The binder covers a stretch of a DUF4174 domain-containing protein that runs from a largely hydrophobic N-terminal helix, across polar loops, to a methionine-bearing helix near the C terminus. It is a 73-residue minibinder with two helices and a short tail.

Target sequence: MNKLTLSILILIFSTLQSSAQQNNKREIWLFTPDADNASFITQKSALTDAAGLNERDLIVHEVVGVKANQTKFKKYKAAAKTFTFILIGKDGGEKLRSNQPISKEKLYRTVDDMPMRKSEMKRQKP

Starting binder sequence: SKLERWEMLARISRFISALIETSEAIVEILEEAVRSGEGDPRILRRLIRILKRIIRILKRRRARVRSLGLDSP

Predicted structure:
Amino acid sequence: MNKLTLSILILIFSTLQSSAQQNNKREIWLFTPDADNASFITQKSALTDAAGLNERDLIVHEVVGVKANQTKFKKYKAAAKTFTFILIGKDGGEKLRSNQPISKEKLYRTVDDMPMRKSEMKRQKP
Amino acid sequence: SKLERWEMLARISRFISALIETSEAIVEILEEAVRSGEGDPRILRRLIRILKRIIRILKRRRARVRSLGLDSP
Repeated sequence: MNKLTLSILILIFSTLQSSAQQNNKREIWLFTPDADNASFITQKSALTDAAGLNERDLIVHEVVGVKANQTKFKKYKAAAKTFTFILIGKDGGEKLRSNQPISKEKLYRTVDDMPMRKSEMKRQKP
Repeated sequence: SKLERWEMLARISRFISALIETSEAIVEILEEAVRSGEGDPRILRRLIRILKRIIRILKRRRARVRSLGLDSP
């Protein structure tokens, strides 16, 4: 089996394994050129409510530095020179993007207005 | 139930995304093979063209699946 065929088969197998994994999290991706970026610092201070994040199945990913993270910056189309906030839903779709910090209140309103989130809240009530 | 339907649509969308990412990676492998002279370039370029069309189709299907979920899971 040549290298092209083996590489393609490995990729297909990896896709099948990945697709079996259930994802029940909404993802916040924070991209910044450096850790001292003012918007990044402000955004982190808005995301300290662990209970509110967990209730909404929100997890936070921090990507600091362009050169060390070129693949992620390219994948999410994050600008190299500025802070970027991205919210990704449980379907993998981008729901919110901003080069400015997003307040806790706007984040929670955005998530709580989602039809799937409204259904989740009904399941949680007696 | 309604929640189970939302979850199923989200799972389908993620599966299509995995297929798109895998297909894009295969295109990169084939393009490198063309650049390096490995294999028959006419066959490889045809495969690349077909796969890029499949990627476009998958992206349209994913958008439709996401619209069925009201773009809000």

The binder's first helix spans this surface, from target Met116, past the Asp91 loop, to target Leu4. Its second helix and tail reach that loop and the neighbouring Lys95. All structures and binding outcomes here are computed, and none has been checked by experiment. Each step applies edits to the working design, meaning the best binder so far.

## Step 1: L3Y, A10L, A33V, D71A

Binder Leu3 rests against target Met116, Ser119, Glu120 and Arg123, and Ala10 against target Asp91. The binder's Asp71 backbone hydrogen-bonds to target Lys95, while Ala33 has no regular partner. In the complex, these edits are predicted to reduce affinity sharply. No reliable binding arrangement emerges; tyrosine and leucine may be too bulky for their sites.

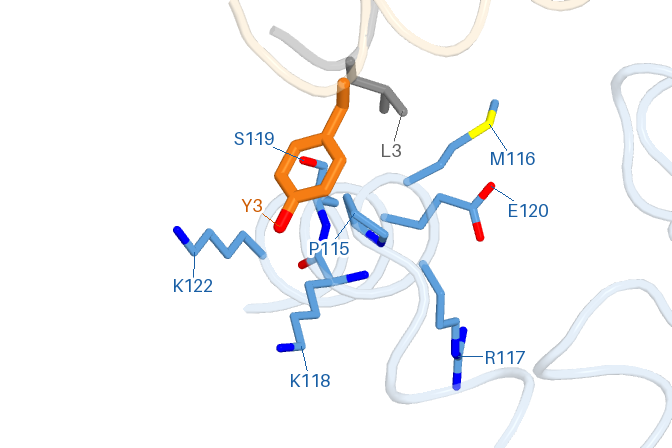
L3Y, overlaid on the earlier pose near target Met116, Ser119 and Glu120, with the old side chain gray, the new one orange and target residues blue. Here and below, any dashes link polar atoms that lie close in one sampled model; the discussion ignores those that don't recur across predictions.

## Step 2: K2E, S13P, F15S, A18V

Binder Ser13 hydrogen-bonds to the target's Asp91 backbone, and Phe15 lies against target Ser19. Binder Lys2 and Ala18 only graze target Ser119 and Thr15, respectively. The set is predicted to underperform the working design by a wide margin. Its placement is uncertain. Proline is a natural suspect, since it removes the hydroxyl and tends to break a helix.

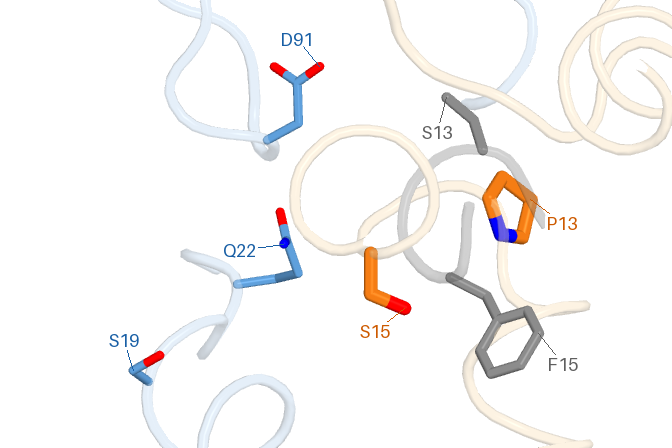
S13P and F15S beside target Ser19, Gln22 and Asp91.

## Step 3: E7A, F15Y, I29M, R66M

Binder Glu7, Phe15 and Ile29 meet target Met116, Ser19 and Leu4, respectively, while Arg66 hydrogen-bonds to the target backbone at Asp91 and Gly92. According to the model, the edits probably impair binding severely. The complex has no dependable geometry. Methionine cannot donate arginine's hydrogen bonds, which may account for part of the loss.

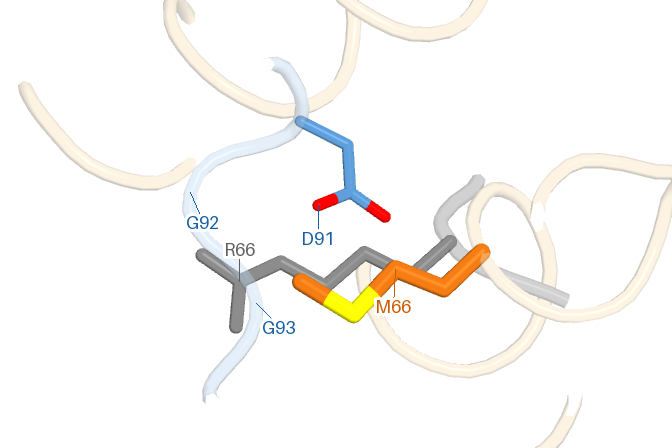
R66M beside target Asp91, Gly92 and Gly93.

## Step 4: W6Y, A18N

Binder Trp6 covers target Pro115 and Met116, and Ala18 skims target Thr15. Modelled with the target, the variant seems to bind about equally well, so it is set aside. Binder Tyr6 keeps tryptophan's partners and adds target Ser119, while Asn18 hydrogen-bonds to target Ser19. A smaller aromatic ring appears sufficient for this patch.

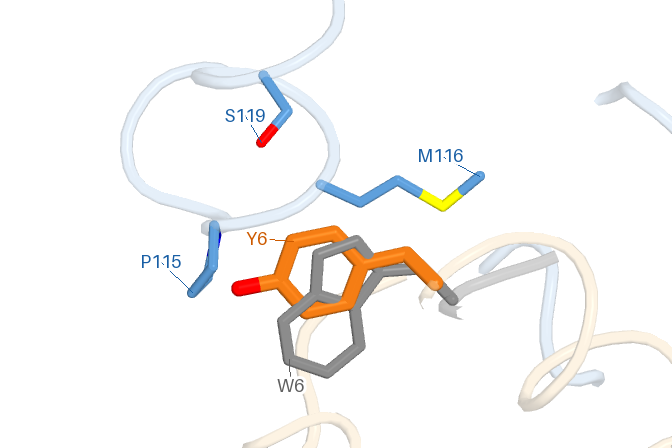
W6Y beside target Pro115, Met116 and Ser119.

## Step 5: K2E, L3I, E7L, A18M

Binder Leu3 and Glu7 share target Met116, while Lys2 and Ala18 sit at the fringe of the interface. The predicted call is much weaker binding. Binder Met18 reaches target Thr15 and Ser19, but Ile3 loses target Met116 and Glu120, and Leu7 scarcely meets that methionine. Looser packing on the target's C-terminal helix plausibly outweighs the gain.

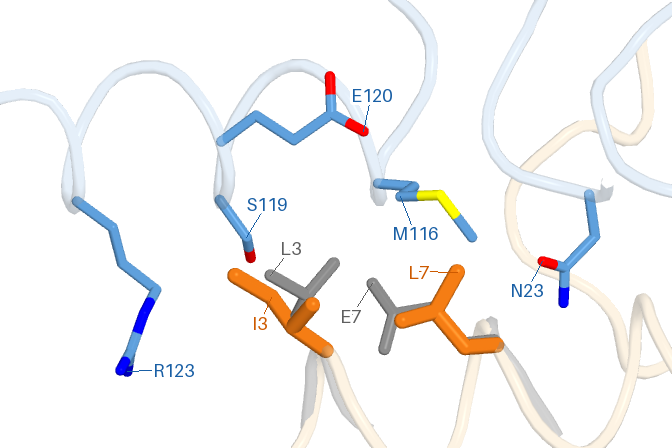
L3I and E7L near target Met116, Ser119, Glu120 and Arg123.

## Step 6: L3R, A25Y, I26E, L70A

Binder Leu3 lies on the target's C-terminal helix, where Leu70 brushes target Pro115. Binder Ala25 and Ile26 meet target Leu11 and Ile8. The computed effect on the complex is a large drop in affinity. Binder Arg3 sits near the like-charged target Arg123, Tyr25 finds no lasting partner, and Glu26 hardly engages. Charge repulsion and lost hydrophobic packing probably both contribute.

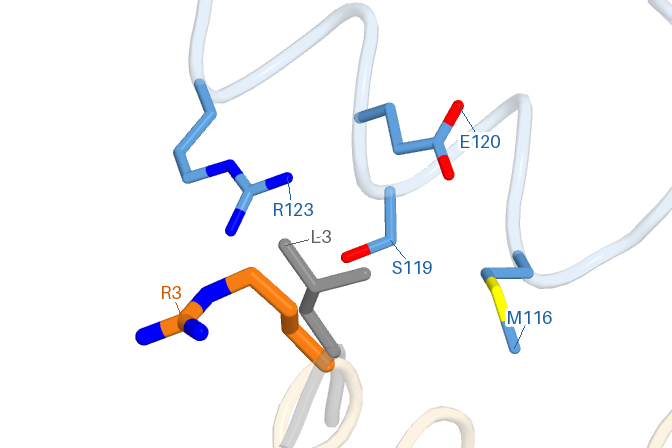
L3R near target Met116, Glu120 and Arg123.

## Step 7: A18N, L70I

Binder Ala18 and Leu70 make only glancing contact with target Thr15 and Pro115. The pair is predicted to roughly match the working design, which stays unchanged. Binder Asn18 again bonds to target Ser19. Binder Ile70 meets target Asp91 and forms a backbone hydrogen bond with target Met116, while Pro73 reaches target Thr110. The contacts do not explain why no benefit follows.

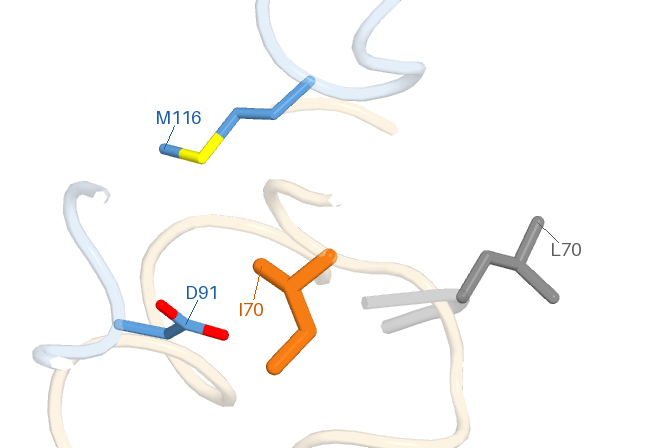
L70I near target Asp91 and Met116, with the old binder overlaid on the new pose.

## Step 8: L68Q, L70I

Binder Leu68 has no consistent target contact, and Leu70 grazes target Pro115. In the model, the edits probably make little difference to binding, and they are not kept. Binder Gln68 stays off the interface, while Ile70 leans on target Asp91. Isoleucine seems tolerated here, perhaps because it preserves leucine's size and hydrophobicity.

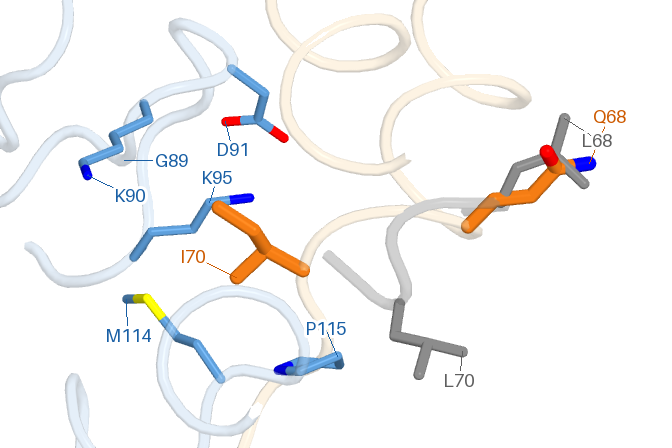
L70I and L68Q with target Asp91, Met114 and Pro115, the old binder overlaid on the new pose.

## Step 9: K2G, E7R, S13Y, R66K

Binder Ser13 and Arg66 hydrogen-bond to the backbone of the target's Asp91 loop. Binder Glu7 touches target Met116, and Lys2 skims target Ser119. The modelled variant is seemingly a far weaker binder. It finds no convincing placement, possibly because tyrosine crowds the loop and lysine cannot reproduce arginine's bonding geometry.

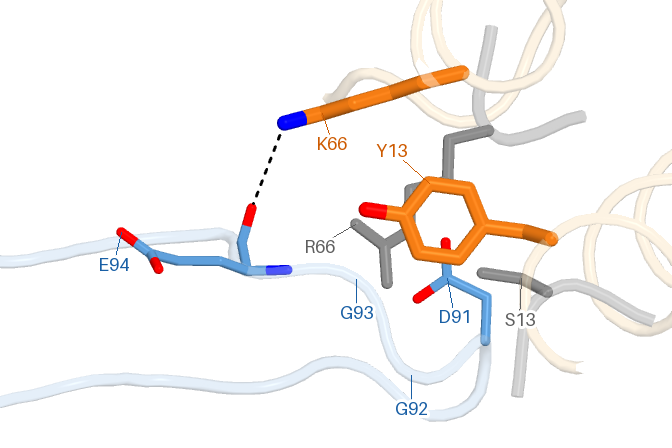
R66K and S13Y around target Asp91, Gly92 and Gly93.

## Step 10: E7M, E21R, L70F, P73M

Binder Glu21 forms a salt bridge with target Lys75. Binder Glu7 meets target Met116, Leu70 brushes target Pro115, and Pro73 has no settled partner. Here the prediction is greatly reduced binding. The new contacts cannot be trusted, but placing a positive charge opposite a lysine is a plausible cost.

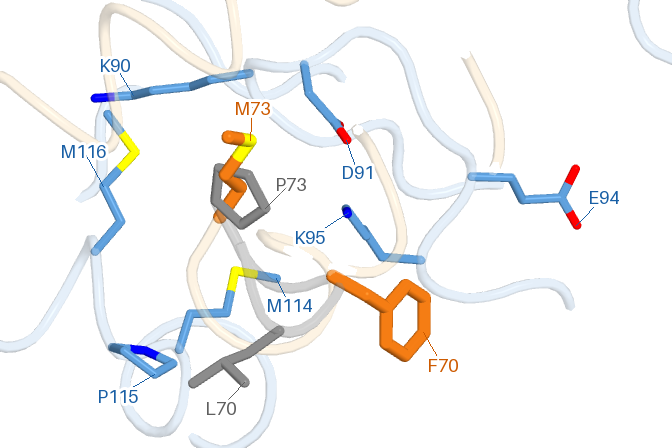
P73M and L70F near target Lys95, Met114 and Pro115.

## Step 11: E7V, R14E, A18L, T22V

Binder Arg14 hydrogen-bonds to the target backbone at Asn23 and Lys90. Binder Thr22 bonds to target Thr15, which Ala18 grazes, and Glu7 touches target Met116. For the complex, this is expected to be a strongly affinity-reducing change. No clear binding mode remains. Glutamate may repel target Asp91, and valine lacks threonine's bonding hydroxyl.

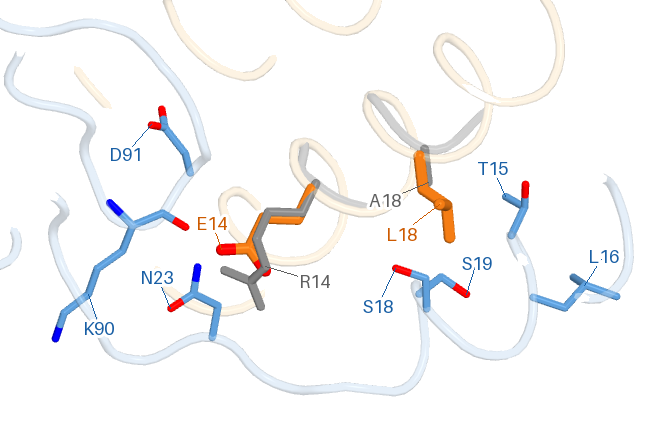
R14E and A18L, overlaid on the earlier pose near target Thr15, Asn23, Lys90 and Asp91.

## Step 12: W6Y, R64M, V65I, L70I

Binder Trp6 covers target Pro115 and Met116, and Leu70 just reaches that proline. Binder Arg64 and Val65 lie off the interface. The set is predicted to outperform the working design, and all four edits carry forward.

Binder Tyr6 adds target Ser119, and Ile70 pairs backbone to backbone with target Met116. Binder Ala10 and Asp71 now lie against target Lys90, and Arg66 against target Gly92. W6Y and L70I each appear in earlier neutral variants, so the gain may come from combining them or from the second-helix edits repositioning the tail.

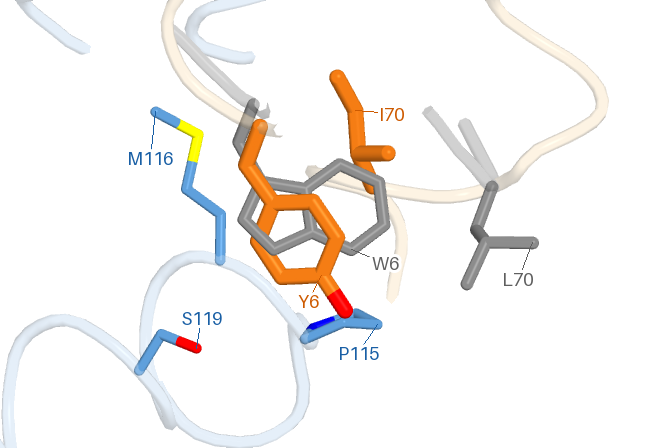
W6Y and L70I around target Pro115, Met116 and Ser119.

## Step 13: E38V, P73N

In the new working design, binder Pro73 nestles against target Lys95, Thr110 and Met114, while Glu38 skims target Leu4. The model suggests that the edits probably impair binding greatly. Binder Val38 disengages, and Asn73 bonds to target Arg26 and Met116, while binder Ile70 loses its backbone bond and Ala10 leaves target Lys90. The rigid proline may help hold the tail in place.

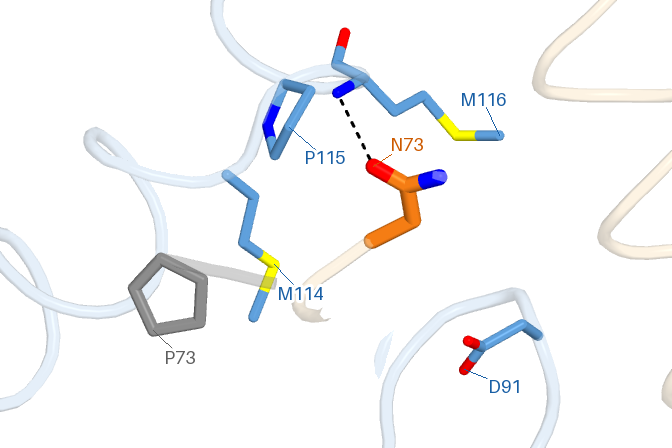
P73N near target Met114, Pro115 and Met116, with the old binder overlaid on the new pose.

## Step 14: L3M, E7A, R14L, A18V

Binder Leu3 meets target Ser119, Glu120 and Arg123, and Arg14 bonds to the target backbone at Asn23 and Lys90. Binder Glu7 and Ala18 touch only lightly. In the modelled complex, the variant appears to bind far more weakly. Binder Met3 retains only target Glu120. Binder Leu14 lies against target Asn23 and Asp91 without hydrogen bonds, probably a poor exchange on so polar a surface.

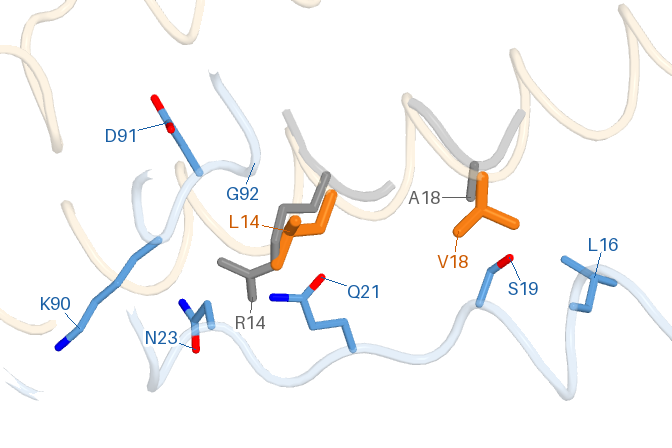
R14L and A18V near target Ser19, Asn23, Lys90 and Asp91.

## Step 15: R14Y, D71L

Binder Arg14 links target Asn23 and Lys90, while Asp71 forms a salt bridge with target Arg26 and hydrogen-bonds to target Lys90 and Lys95. The predicted call is a steep loss of binding. Binder Tyr14 bonds to target Asn23 but not Lys90, and Leu71 merely brushes target Pro115. Binder Ile70 and Ser72 also lose hydrogen bonds, suggesting that the aspartate anchors the tail.

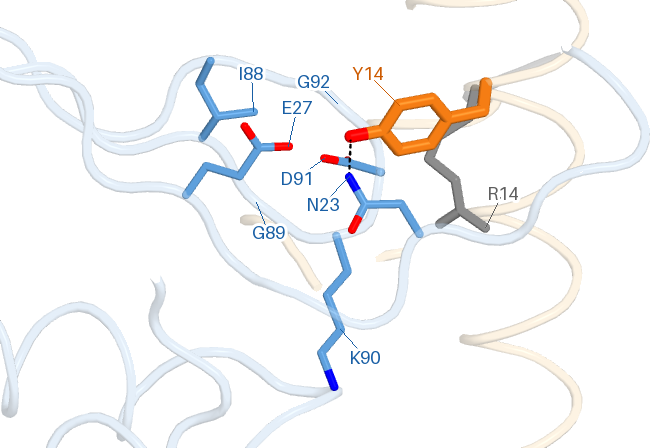
R14Y among target Asn23, Lys90, Asp91 and Gly92.

## Step 16: F15L, I29R

Binder Phe15 rests on target Ser19, and Ile29 on target Leu4 and Leu11. In the complex, the pair is predicted to enhance affinity, and both edits join the working design.

Binder Leu15 hardly reaches target Ser19, while Arg29 lies along target Leu4 and Ser7. Binder Glu38 gains a hydrogen bond to the target's Leu4 backbone, although Arg14 loses its bond to target Asn23. Arginine's long stem and polar tip may suit this partly polar patch, but neither edit is tested alone.

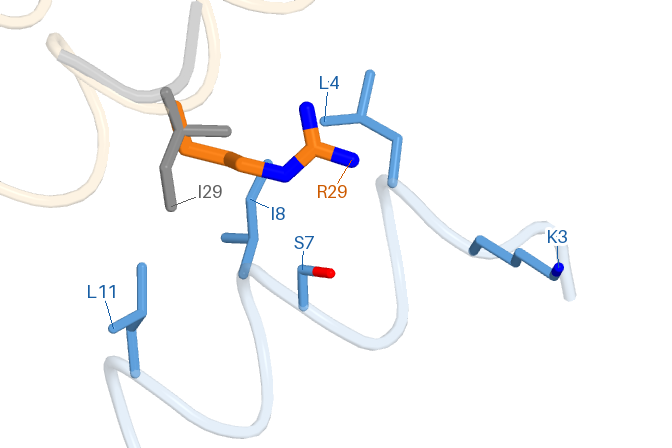
I29R beside target Leu4, Ser7 and Leu11.

## Step 17: R5I, Y6L, R61I, I70P

Binder Tyr6 covers target Pro115, Met116 and Ser119, and Ile70 bonds to that methionine's backbone. Binder Arg5 and Arg61 lack regular partners. The set is predicted to underperform the working design. Binder Pro70 keeps the backbone bond, but Leu6 loses target Ser119 and Ser72 its bond to target Lys95. Reduced coverage and a shifted tail are possible causes.

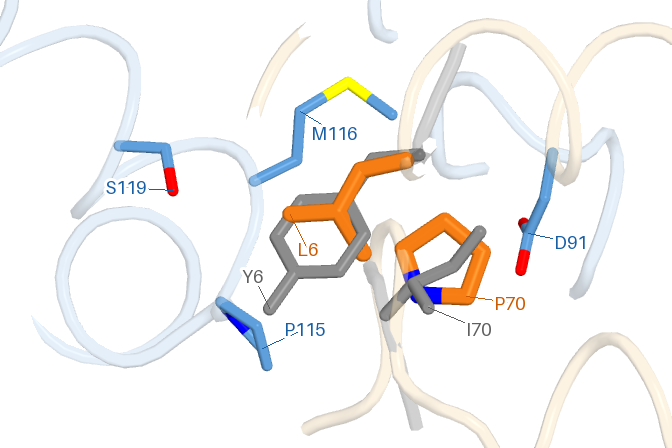
Y6L and I70P near target Pro115, Met116 and Ser119.

## Step 18: R66K, I70V

Binder Arg66 lies along target Asp91, Gly92 and Gly93, and Ile70 bonds to target Met116. By the model's estimate, the edits probably impair binding severely. Binder Lys66 has no lasting contact, and Val70 loses the backbone bond. Although both edits look conservative, the target loop may need arginine's flat, multiply bonding tip, and valine may be too small to seat the tail.

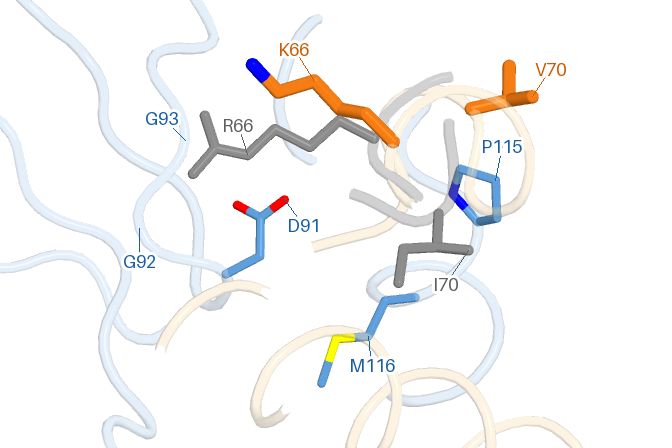
R66K and I70V near target Asp91, Gly92, Pro115 and Met116.

## Step 19: L3K, I70Y

Binder Leu3 meets target Ser119, Glu120 and Arg123, while Ile70 pairs with the target's Met116 backbone. Modelled with the target, the variant seems a much weaker binder. Its position is unresolved. Lysine may repel target Arg123, and tyrosine may crowd the tail.

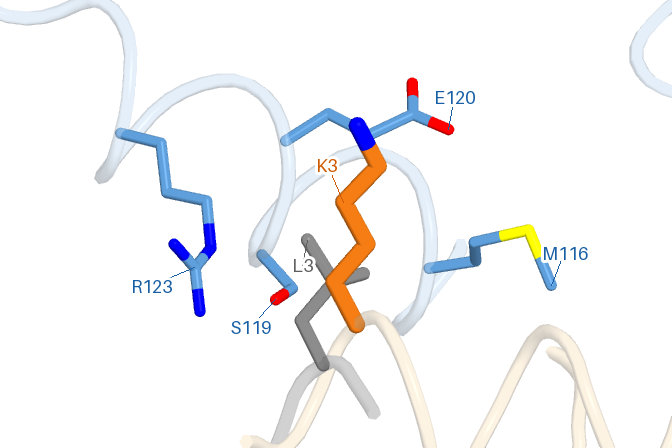
L3K near target Ser119, Glu120 and Arg123.

## What this target wants from a binder

The best design comes from step 16 and carries W6Y, F15L, I29R, R64M, V65I and L70I. It is predicted to bind far better than the starting design, with a confidently modelled interface.

Final binder sequence: SKLERYEMLARISRLISALIETSEAIVERLEEAVRSGEGDPRILRRLIRILKRIIRILKRRRAMIRSLGIDSP

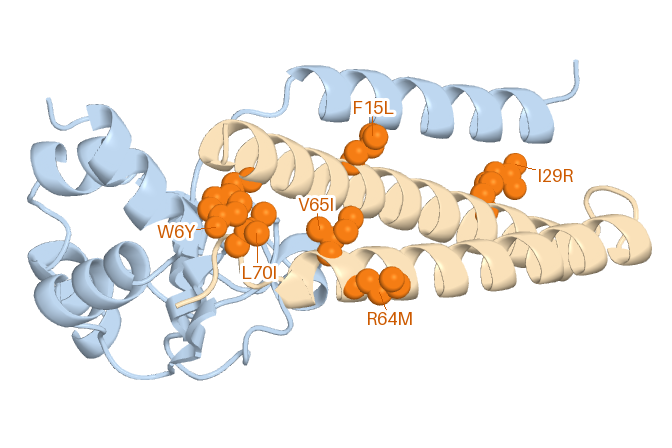
The final complex, with the target pale blue, the binder pale orange and side chains that differ from the start as orange spheres.

Every step combines edits, so preferences at single positions are inferences. At the target's Lys90 to Gly93 loop, the predictions favor side chains that hydrogen-bond to backbone: binder Ser13, Arg14 and Arg66, with a small Ala10 alongside. In the binder's tail, they favor Ile70, an acidic Asp71 facing target Arg26, and Pro73 against target Thr110 and Met114.

On the target's C-terminal helix, the favored binder residues are Leu3, an aromatic at position 6, and Glu7. Along the target's N-terminal helix, they are Thr22, nonpolar Ala25 and Ile26, and Arg29, introduced together with Leu15. Binder Glu21 complements target Lys75.

The predictions argue against positive charge at binder position 3, proline within the first helix, aromatic bulk at position 70, and even lysine in place of Arg66. Above all, they favor preserving the polar network around the target's Asp91 loop over exchanging it for hydrophobic contact.